# Designing a minibinder against a LAGLIDADG homing endonuclease domain protein

Our target is a bacterial homing endonuclease LAGLIDADG domain-containing protein.

Target sequence: MGKRGPKPKGAVKIRWSANFAYAIGLLATDGCLSKDGRHVDFTSKELEQLRNFKQCLELNVKIASKRSGRGDRWQFRIQFGDVLLYRFLLNIGFMPAKSKVIGALDIPPRYLFDFLRGHFDGDGSFHSYWDPRWKSSFMFYTTFVSASKTHIDWLRTMISDSLGIRGHITKSRNASVYQLKYAKADSLKLLRKLYYNNRVVCLSRKRVKVERALAAVGEKL

Starting binder: MTDKELLKKLLRSLTPEQKAAFMKYAKEIRKNGGEDDGWKLIHGMSEAAKENNPELAGRDFDSDDLDKLQKELDKLSLEEIEEILKQ

Modelled complex:
Amino acid sequence: MGKRGPKPKGAVKIRWSANFAYAIGLLATDGCLSKDGRHVDFTSKELEQLRNFKQCLELNVKIASKRSGRGDRWQFRIQFGDVLLYRFLLNIGFMPAKSKVIGALDIPPRYLFDFLRGHFDGDGSFHSYWDPRWKSSFMFYTTFVSASKTHIDWLRTMISDSLGIRGHITKSRNASVYQLKYAKADSLKLLRKLYYNNRVVCLSRKRVKVERALAAVGEKL
Amino acid sequence: MTDKELLKKLLRSLTPEQKAAFMKYAKEIRKNGGEDDGWKLIHGMSEAAKENNPELAGRDFDSDDLDKLQKELDKLSLEEIEEILKQ
């Protein structure tokens, strides 16, 4: 009987933690489950996101990189096989790449805001500006997005149950996504929960952007 | 105070220049804008009104407040809005 190569063992330790939940949030936005029942894929234009993903899962695989044909953009990718993680992701509500109708995910309430920080870093946005219409009105909004109405409704429900803030859902005019948006006062409550201490794993660019905007209105995280 | 009364108070708290801007953008949004544009207009207007009116200065407008104000604004014609702004 010929020797087969080593079987993939679980590359990821499956244990709920703040960092594990953050990585699940990244997967919810930028992850892909292959139809083969074993491969998990994560991509981003931001190398820090890939490094954070590896750190949070204690994953020891290479980050692949690719420049566009003109050489002015980077896309970074991790792909790995882990049947145990794949099945775990299915059990909490993930589905293979063909499905764009992701719904609720089974996230422990204790780690909700770590998951939401990953979701925010993946596809969310923070936008701030001086409103030219009114002069001297400083505005900011915190937004989650999803192509799935069921998923965006679930996000709103979980945040409302935890923080008592409702949010505003619209469908983007020029894209097939739903937006869950929080106005200034609600954004502040939400952002303080996302960034509940200075050691949380996050996308530094977004944290700095938030901190600068809050400073403009005399607030801090 | 009802949501309608609050909307009127906010609109009446704008400066003459801000009232003109509100009418301009309300018309533009009704012609070409989406729901998000209208929601953000209400938010910007409410913050401007707070800066002008001490009775409103301590008031926070959360996302639910803005939804309710948007619903009230959407019930009004542009002519009705213009009449409120004359007060």
């Amino acid at each position: 009987m010929g020797k087969r190569g080593p079987k993939p063992k679980g590359a990821v330790k499956i244990r709920w933690s703040a960092n594990f939940a953050y990585a699940i949030g990244l997967l919810a936005t930028d992850g892909c489950l292959s139809k083969d029942g074993r491969h998990v894929d994560f991509t981003s234009k931001e190398l820090e996101q890939l490094r954070n993903f590896k750190q949070c899962l204690e994953l020891n695989v290479k980050i692949a990189s690719k420049r566009s044909g003109r050489g002015d953009r980077w896309q970074f990718r991790i792909q790995f096989g882990d049947v145990l993680l794949y099945r775990f992701l299915l059990n909490i509500g993930f589905m293979p790449a063909k499905s764009k109708v992701i719904g609720a995910l089974d996230i422990p309430p204790r780690y909700l805001f770590d998951f939401l920080r990953g979701h925010f870093d993946g596809d969310g946005s923070f936008h701030s500006y001086w409103d030219p219409r009114w002069k001297s009105s400083f505005m900011f909004y915190t937004t989650f997005v999803s192509a799935s109405k069921t998923h965006i409704d679930w996000l709103r429900t979980m945040i409302s149950d935890s923080l008592g803030i409702r949010g505003h859902i619209t469908k983007s005019r020029n894209a097939s996504v739903y937006q869950l948006k929080y106005a200034k006062a609600d954004s502040l409550k939400l952002l303080r929960k996302l960034y509940y201490n200075n050691r949380v794993v996050c996308l530094s660019r977004k944290r700095v952007k938030v901190e600068r905007a809050l400073a403009a209105v005399g607030e801090k995280l | 105070m009802t949501d309608k009364e609050l909307l009127k108070k906010l609109l009446r708290s704008l400066t003459p220049e801000q009232k003109a801007a509100f009418m301009k953008y309300a018309k533009e949004i009704r012609k070409n804008g989406g729901e998000d544009d209208g929601w953000k207009l209400i938010h910007g207007m409410s913050e401007a009104a707070k800066e002008n009116n001490p009775e409103l200065a301590g008031r926070d407008f959360d996302s639910d407040d803005l939804d309710k104000l948007q619903k009230e604004l959407d019930k009004l014609s542009l002519e009705e809005i213009e009449e409120i702004l004359k007060q």

Structures and outcomes alike are computed rather than measured, with each effect inferred from how one predicted interface scores against another.

## Trial 1

We begin by changing the binder's arginine 30 to lysine, lysine 40 to glutamate and glutamate 47 to glutamine. The variant scores level with the starting design, which remains the incumbent.

On helix 3, Lys40 sits near the target's like-charged Lys181. Glu40 makes that a salt bridge and hydrogen-bonds to the target's His127 and Tyr129. But the binder's Asp36 loses its own bridge to Lys181, and Gln47 gives up one to the target's Lys184, so gains and losses may cancel. Position 30 makes no steady contact either way.

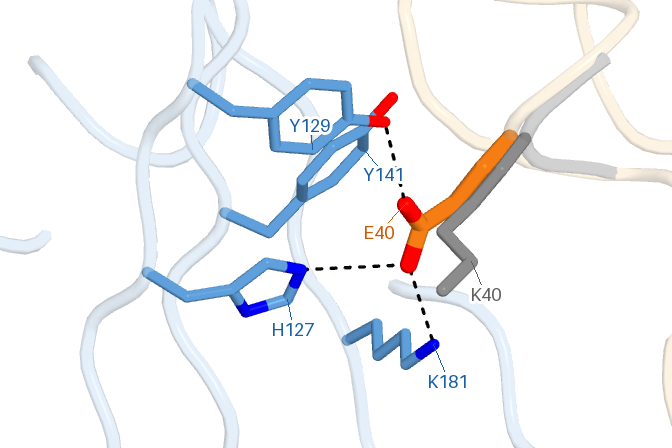
Lysine 40 to glutamate, with the old side chain gray, the new one orange, and target residues His127, Tyr129, Tyr141 and Lys181 blue. The close-ups each come from a single predicted structure, whose polar contacts are dashed; the text follows the consensus of the predictions, so the two can differ.

## Trial 2

Next come glutamine 18 to arginine, aspartate 37 to alanine and histidine 43 to leucine. This scores far below the incumbent.

No reliable complex is predicted, so we reason from the old contacts. His43, on helix 3, nestles among the target's Met139, Tyr141, Ala183 and Lys184 and hydrogen-bonds to Tyr141, which leucine cannot do. That is one suspect, but Gln18, on helix 2, also bonds to the backbone of the target's Trp134. Asp37 is peripheral.

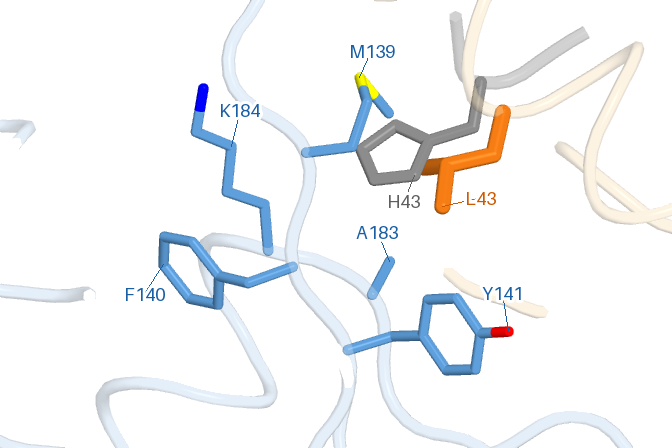
Histidine 43 to leucine, with target residues Met139, Tyr141, Ala183 and Lys184.

## Trial 3

Now take phenylalanine 22 to lysine, leucine 41 to lysine and aspartate 64 to glutamate. The result falls far below the incumbent, and its placement is uncertain.

Phe22 and Leu41 reach from helices 2 and 3 to cover the target's Trp134. Lysines would put charge into that hydrophobic cluster, beside the target's positive Arg133. Glu64 keeps the charge that pairs Asp64 with the target's Arg166, so it seems the milder change.

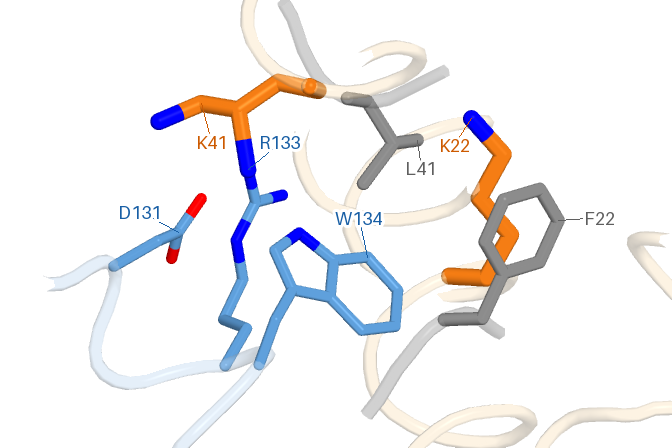
Leucine 41 and phenylalanine 22 each to lysine, with target residues Asp131, Arg133 and Trp134.

## Trial 4

With aspartate 36 to glycine, aspartate 64 to asparagine and aspartate 67 to arginine, the design scores far below the incumbent and finds no convincing pose.

Each aspartate had a salt bridge: Asp36 from helix 3 to the target's Lys181, and Asp64 and Asp67 from helix 4 to its Arg166. All those acids are gone, and Arg67 may add repulsion.

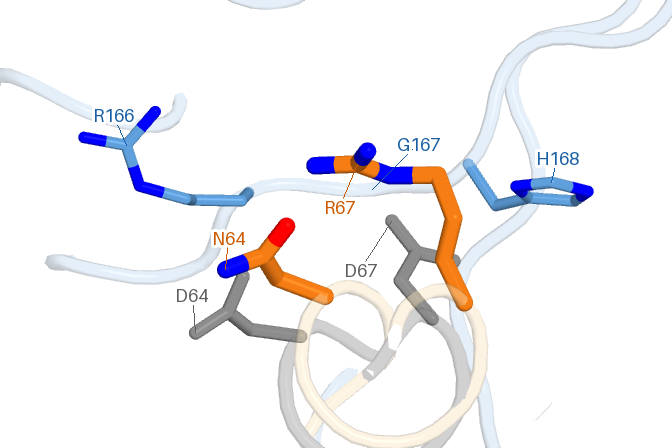
Aspartate 67 to arginine and aspartate 64 to asparagine, with target residues Arg166, Gly167 and His168.

## Trial 5

Here we pair tryptophan 39 to tyrosine with lysine 40 to isoleucine. They score far below the incumbent, without a dependable pose.

Trp39, on helix 3, spreads across the target's Tyr141, His168, Lys181 and Ala183. A smaller ring may underfill that space, while the branched isoleucine next door is less comfortable in a helix. We cannot separate the two effects.

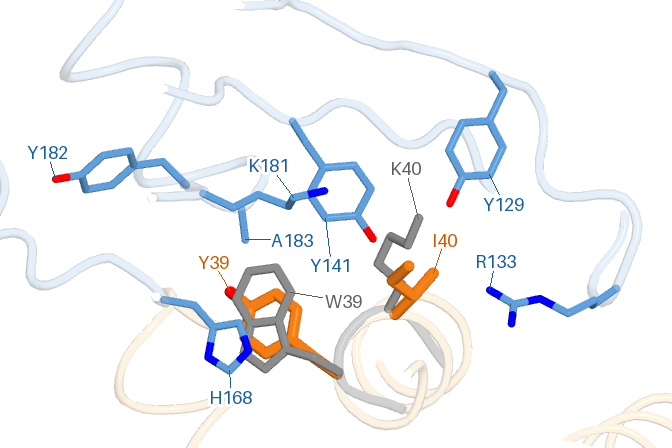
Tryptophan 39 to tyrosine and lysine 40 to isoleucine, overlaid on the earlier pose, with target residues including Tyr141, His168 and Lys181.

## Trial 6

What about glutamate 47, alanine 48 and glutamine 70, each to tyrosine? The variant scores far below the incumbent and cannot be placed with confidence.

On helix 3, little Ala48 lies against the target's Trp134, where a ring may not fit. Tyr47 also forfeits the charge that pairs with the target's Lys184. Gln70, on helix 4, only grazes the target.

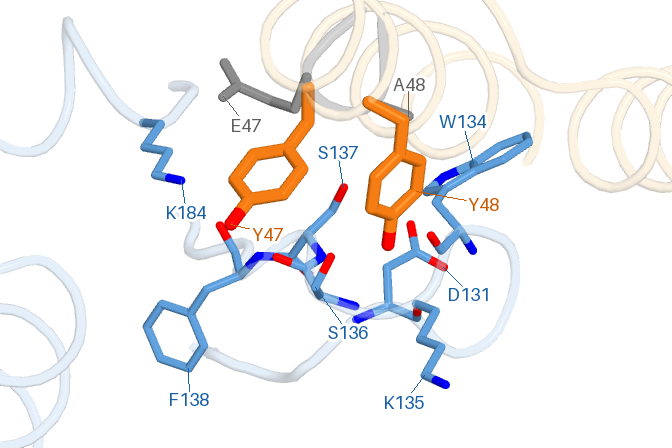
Alanine 48 and glutamate 47 each to tyrosine, overlaid on the earlier pose, with target residues including Trp134, Ser137 and Lys184.

## Trial 7

We try tyrosine 25 to histidine alongside lysine 40 to glutamate. The pair scores about even with the incumbent, which stays.

From helix 2, His25 rests on the target's Arg133 just as tyrosine does. Glu40 again bridges to the target's Lys181 while the binder's Asp36 lets go, so we may simply be trading one salt bridge for another.

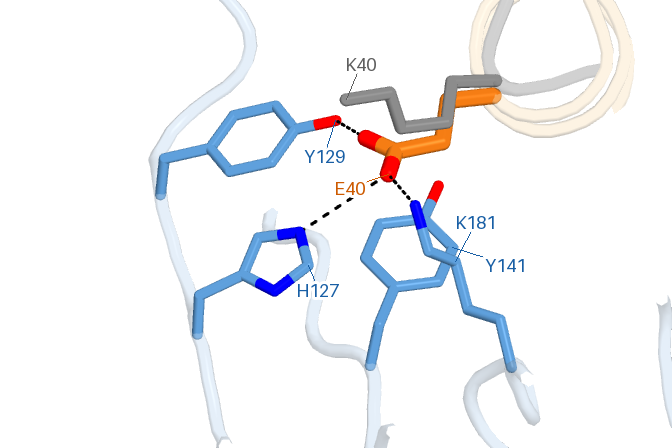
Lysine 40 to glutamate, with target residues His127, Tyr129, Tyr141 and Lys181.

## Trial 8

The replacements here are aspartate 62 to threonine and serine 63 to asparagine. Together they score above the incumbent and take its place.

Asp62, in the loop before helix 4, sits near the target's Asp186; threonine touches that residue without the like charge. Ser63, on helix 4, hydrogen-bonds to the target's Asp186 and the backbone of Ala183. Asparagine's longer amide reaches the backbones of Arg166 and Lys181 as well as Ala183, while its own backbone still holds Asp186. Either change could be helping.

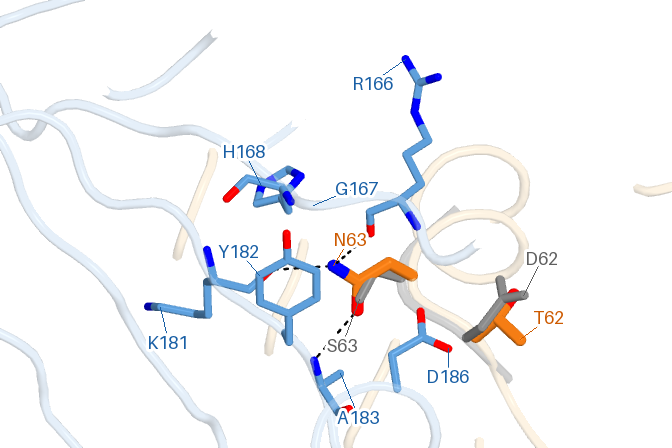
Serine 63 to asparagine and aspartate 62 to threonine, with target residues including Arg166, Lys181, Ala183 and Asp186.

## Trial 9

From there, we change phenylalanine 22 to leucine, leucine 41 to methionine and asparagine 63 to leucine. This lands far below the incumbent, with no trustworthy pose.

Leucine is about asparagine's size, but its side chain cannot hydrogen-bond to the target's backbone. The other replacements remain hydrophobic, though they may loosen the fit around the target's Trp134.

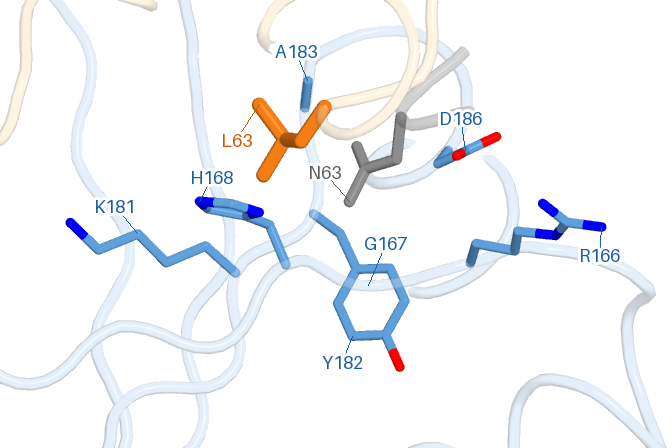
Asparagine 63 to leucine, with target residues including Arg166, Lys181 and Ala183.

## Trial 10

Now combine lysine 40 to glutamate, leucine 41 to phenylalanine and aspartate 64 to glutamine. This scores above the incumbent, and all these replacements carry forward.

Glu40 bridges to the target's Lys181 and hydrogen-bonds to Tyr129. Where Leu41 meets only the target's Trp134, the broader Phe41 also covers Arg133. Asp64 by now merely brushes the target's Arg166, so there is little to lose there. Since Glu40 appeared earlier in variants that tied, the new ring is an appealing explanation, but nothing isolates it.

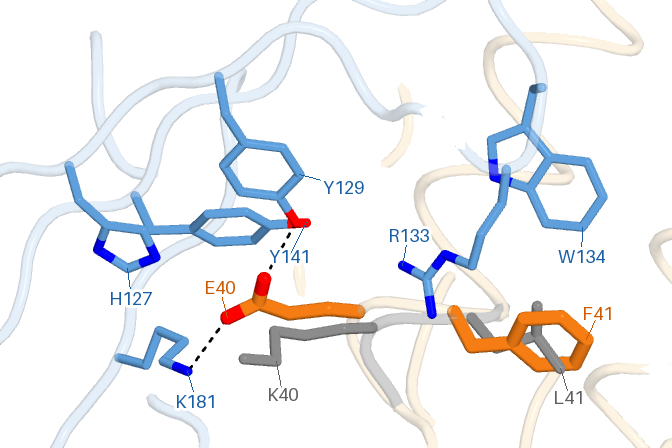
Lysine 40 to glutamate and leucine 41 to phenylalanine, with target residues including Tyr129, Arg133, Trp134 and Lys181.

## Trial 11

Changing glutamate 40 to glycine and asparagine 63 to serine gives a design that scores far below the incumbent.

Glycine surrenders the bonds to the target's Tyr129 and Lys181 and may destabilize helix 3. Serine recovers its original contacts but falls short of the target's backbone at Arg166 and Lys181. Both polar anchors appear to weaken together.

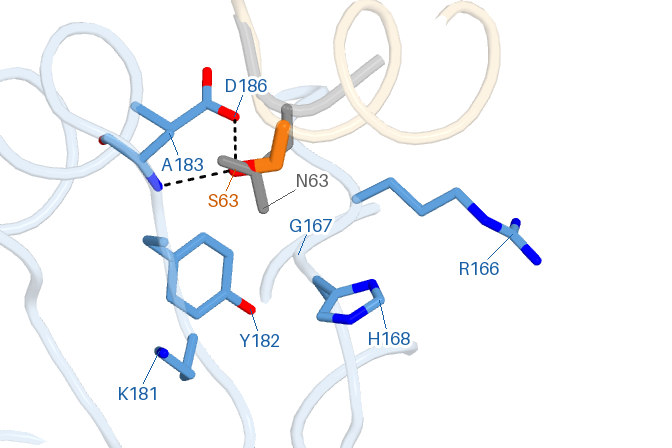
Asparagine 63 to serine, with target residues including Arg166, Lys181, Ala183 and Asp186.

## Trial 12

Next are glutamine 18 to methionine, glutamate 47 to methionine and threonine 62 to aspartate. The variant scores below the incumbent.

Met18 touches the target's Trp134 but loses the hydrogen bond to its backbone. Met47 only skims the target's Met139, which glutamate lies against, and Asp62 returns an acid to the vicinity of the target's Asp186. Small losses may be adding up.

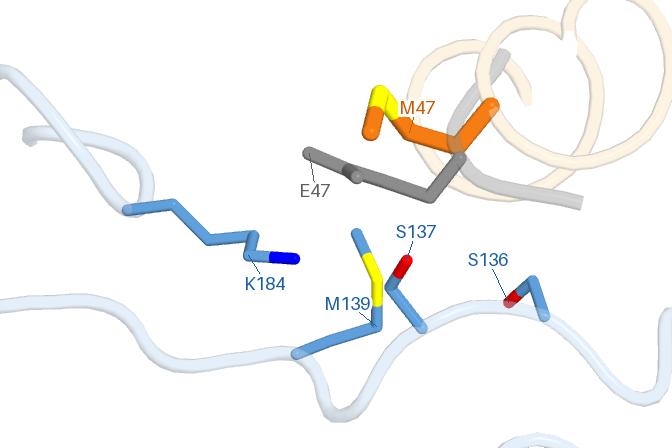
Glutamate 47 to methionine, with target residues Ser136, Ser137, Met139 and Lys184.

## Trial 13

Consider glutamate 40 to threonine with histidine 43 to glutamine. Far below the incumbent is where this pair scores.

Thr40 still touches the target's Tyr141 but loses Tyr129 and Lys181. Gln43 finds the backbone of the target's Lys184, yet gives up both packing and hydrogen bonding with Tyr141. Being polar is apparently not enough for this pair of positions; reach, charge and shape may matter too.

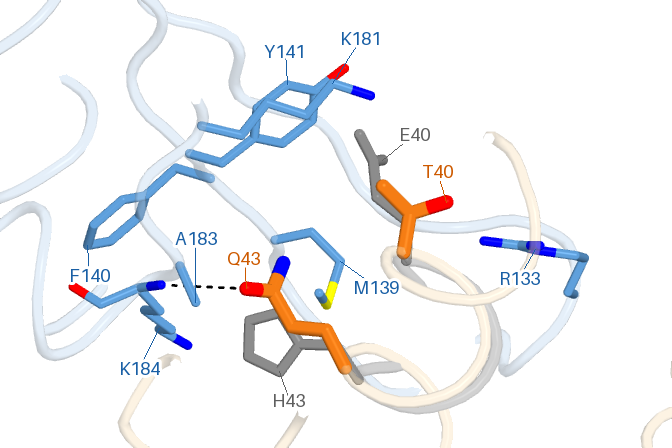
Histidine 43 to glutamine and glutamate 40 to threonine, with target residues including Met139, Tyr141, Lys181 and Lys184.

## Trial 14

We turn to phenylalanine 22 to tryptophan, glutamate 47 to aspartate and asparagine 63 to tyrosine. These score far below the incumbent.

Trp22 stays on the target's Trp134, and Asp47 trades the target's Met139 for a bridge to Lys184. Tyr63 packs widely but loses the bonds to the target's Arg166 and Lys181 backbones. Meanwhile the binder's Trp39 leaves the target's Tyr141 and Lys181, suggesting that added bulk disturbs the central fit.

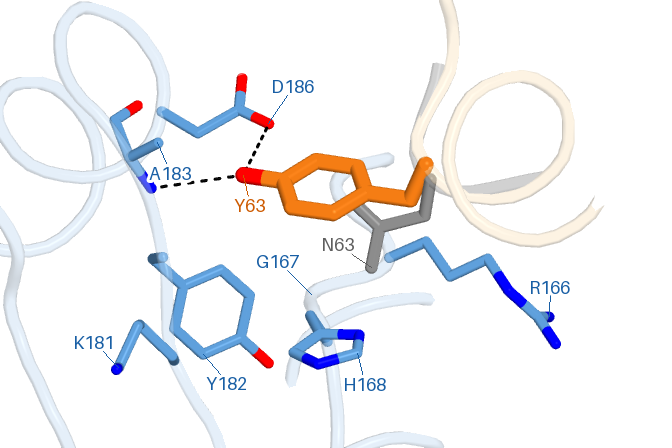
Asparagine 63 to tyrosine, with the old binder overlaid on the new pose and target residues including Arg166, His168 and Asp186.

## Trial 15

With tryptophan 39 to glutamine and asparagine 63 to arginine, the score drops far below the incumbent's, and no credible pose emerges.

Glutamine cannot supply tryptophan's broad, flat surface. Arginine is probably too long for asparagine's niche, and it brings positive charge toward the target's Arg166.

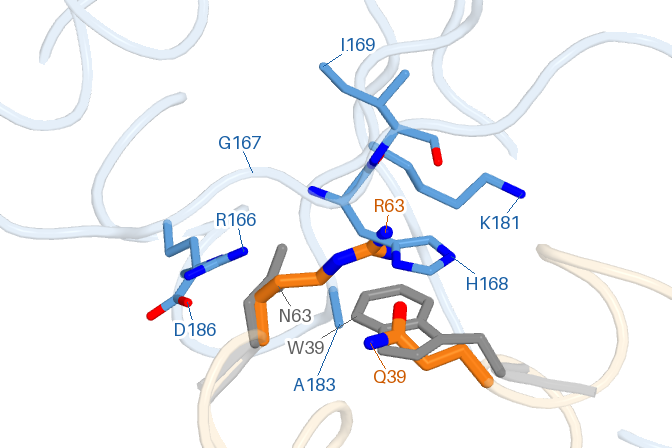
Asparagine 63 to arginine and tryptophan 39 to glutamine, overlaid on the earlier pose, with target residues including Arg166, His168 and Lys181.

## Trial 16

Now we take phenylalanine 22 to leucine and asparagine 63 to histidine. This scores far below the incumbent.

Leu22 no longer holds the target's Trp134. His63 keeps the bond to the target's Ala183 backbone but misses Arg166 and Lys181, so a polar ring seems an imperfect substitute for the amide. Either loss could contribute.

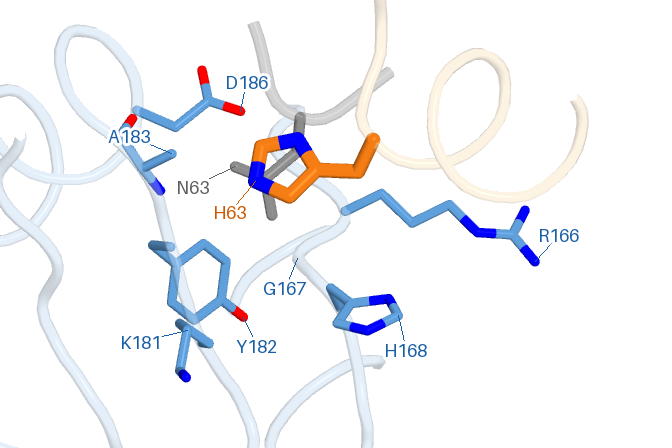
Asparagine 63 to histidine, with target residues including Gly167, His168, Ala183 and Asp186.

## Trial 17

Glycine 44 to alanine, glutamine 64 to tyrosine and glutamine 70 to methionine together score below the incumbent.

Gly44 lets the backbone of helix 3 hydrogen-bond to the target's Ser137. Alanine touches the target's Met139 but loses that bond, so even a methyl group may crowd this spot. On helix 4, Tyr64 gains contact with the target's Arg166, while Met70 makes no lasting contact.

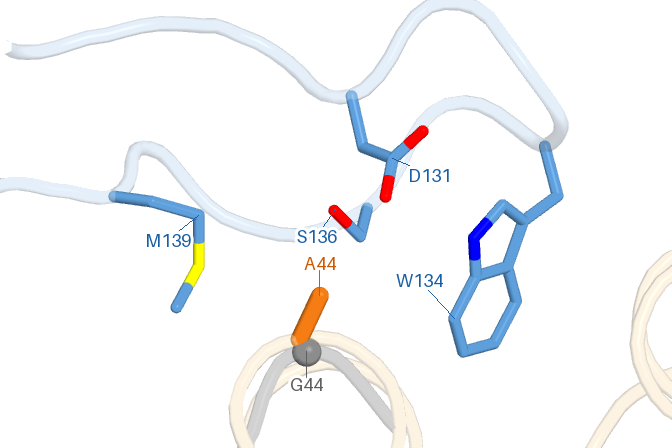
Glycine 44 to alanine, with target residues Asp131, Trp134, Ser136 and Met139.

## Trial 18

Here we have tyrosine 25 to histidine, glycine 34 to aspartate and aspartate 37 to glutamine. The variant scores above the incumbent and succeeds it.

His25 keeps the contact with the target's Arg133. Asp34, in the loop before helix 3, just grazes the target's Ser172, and Gln37 has no steady partner. The binder's Glu35 does settle onto the target's His168 and Thr170, but the replacements' own contacts do not explain the gain.

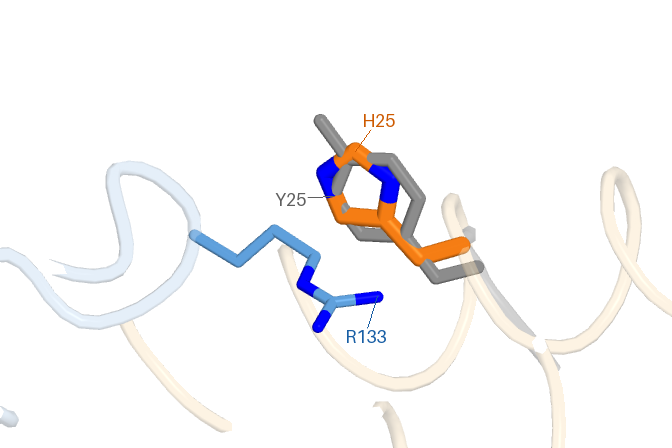
Tyrosine 25 to histidine, with target residue Arg133.

## What this target wants

The design from trial 18 is the best overall. It scores far above the start, with a confidently predicted interface, and carries His25, Asp34, Gln37, Glu40, Phe41, Thr62, Asn63 and Gln64.

Final binder: MTDKELLKKLLRSLTPEQKAAFMKHAKEIRKNGDEDQGWEFIHGMSEAAKENNPELAGRDFTNQDLDKLQKELDKLSLEEIEEILKQ

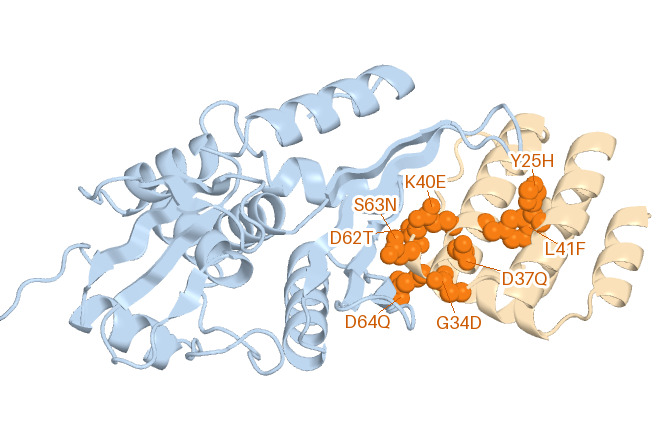
The final complex, with the target pale blue, the binder pale orange, and side chains that differ from the start as orange spheres.

Our replacements always came in groups, so the lessons for individual positions are inferences. The predictions favor a helix 3 that lays Trp39 and His43 against the target's strands around Tyr141, with the acids Asp36 and Glu40 facing the target's Lys181. They favor a hydrophobic cradle for the target's Trp134, built from aromatic Phe22 and Phe41, Met45, and small Gly44 and Ala48. At the edges, tyrosine or histidine at 25 can cover the target's Arg133, and glutamate at 47 suits its Met139.

On helix 4, the predictions favor asparagine at 63, whose compact amide bonds to the target's backbone, with a neutral residue at 62 beside the target's Asp186. They disfavor charge in the Trp134 cradle, smaller side chains at 39, added bulk at 44 or 48, stripping the acids from the basic patch around Arg166 and Lys181, and exchanging the hydrogen bonds of positions 43 and 63 for packing alone.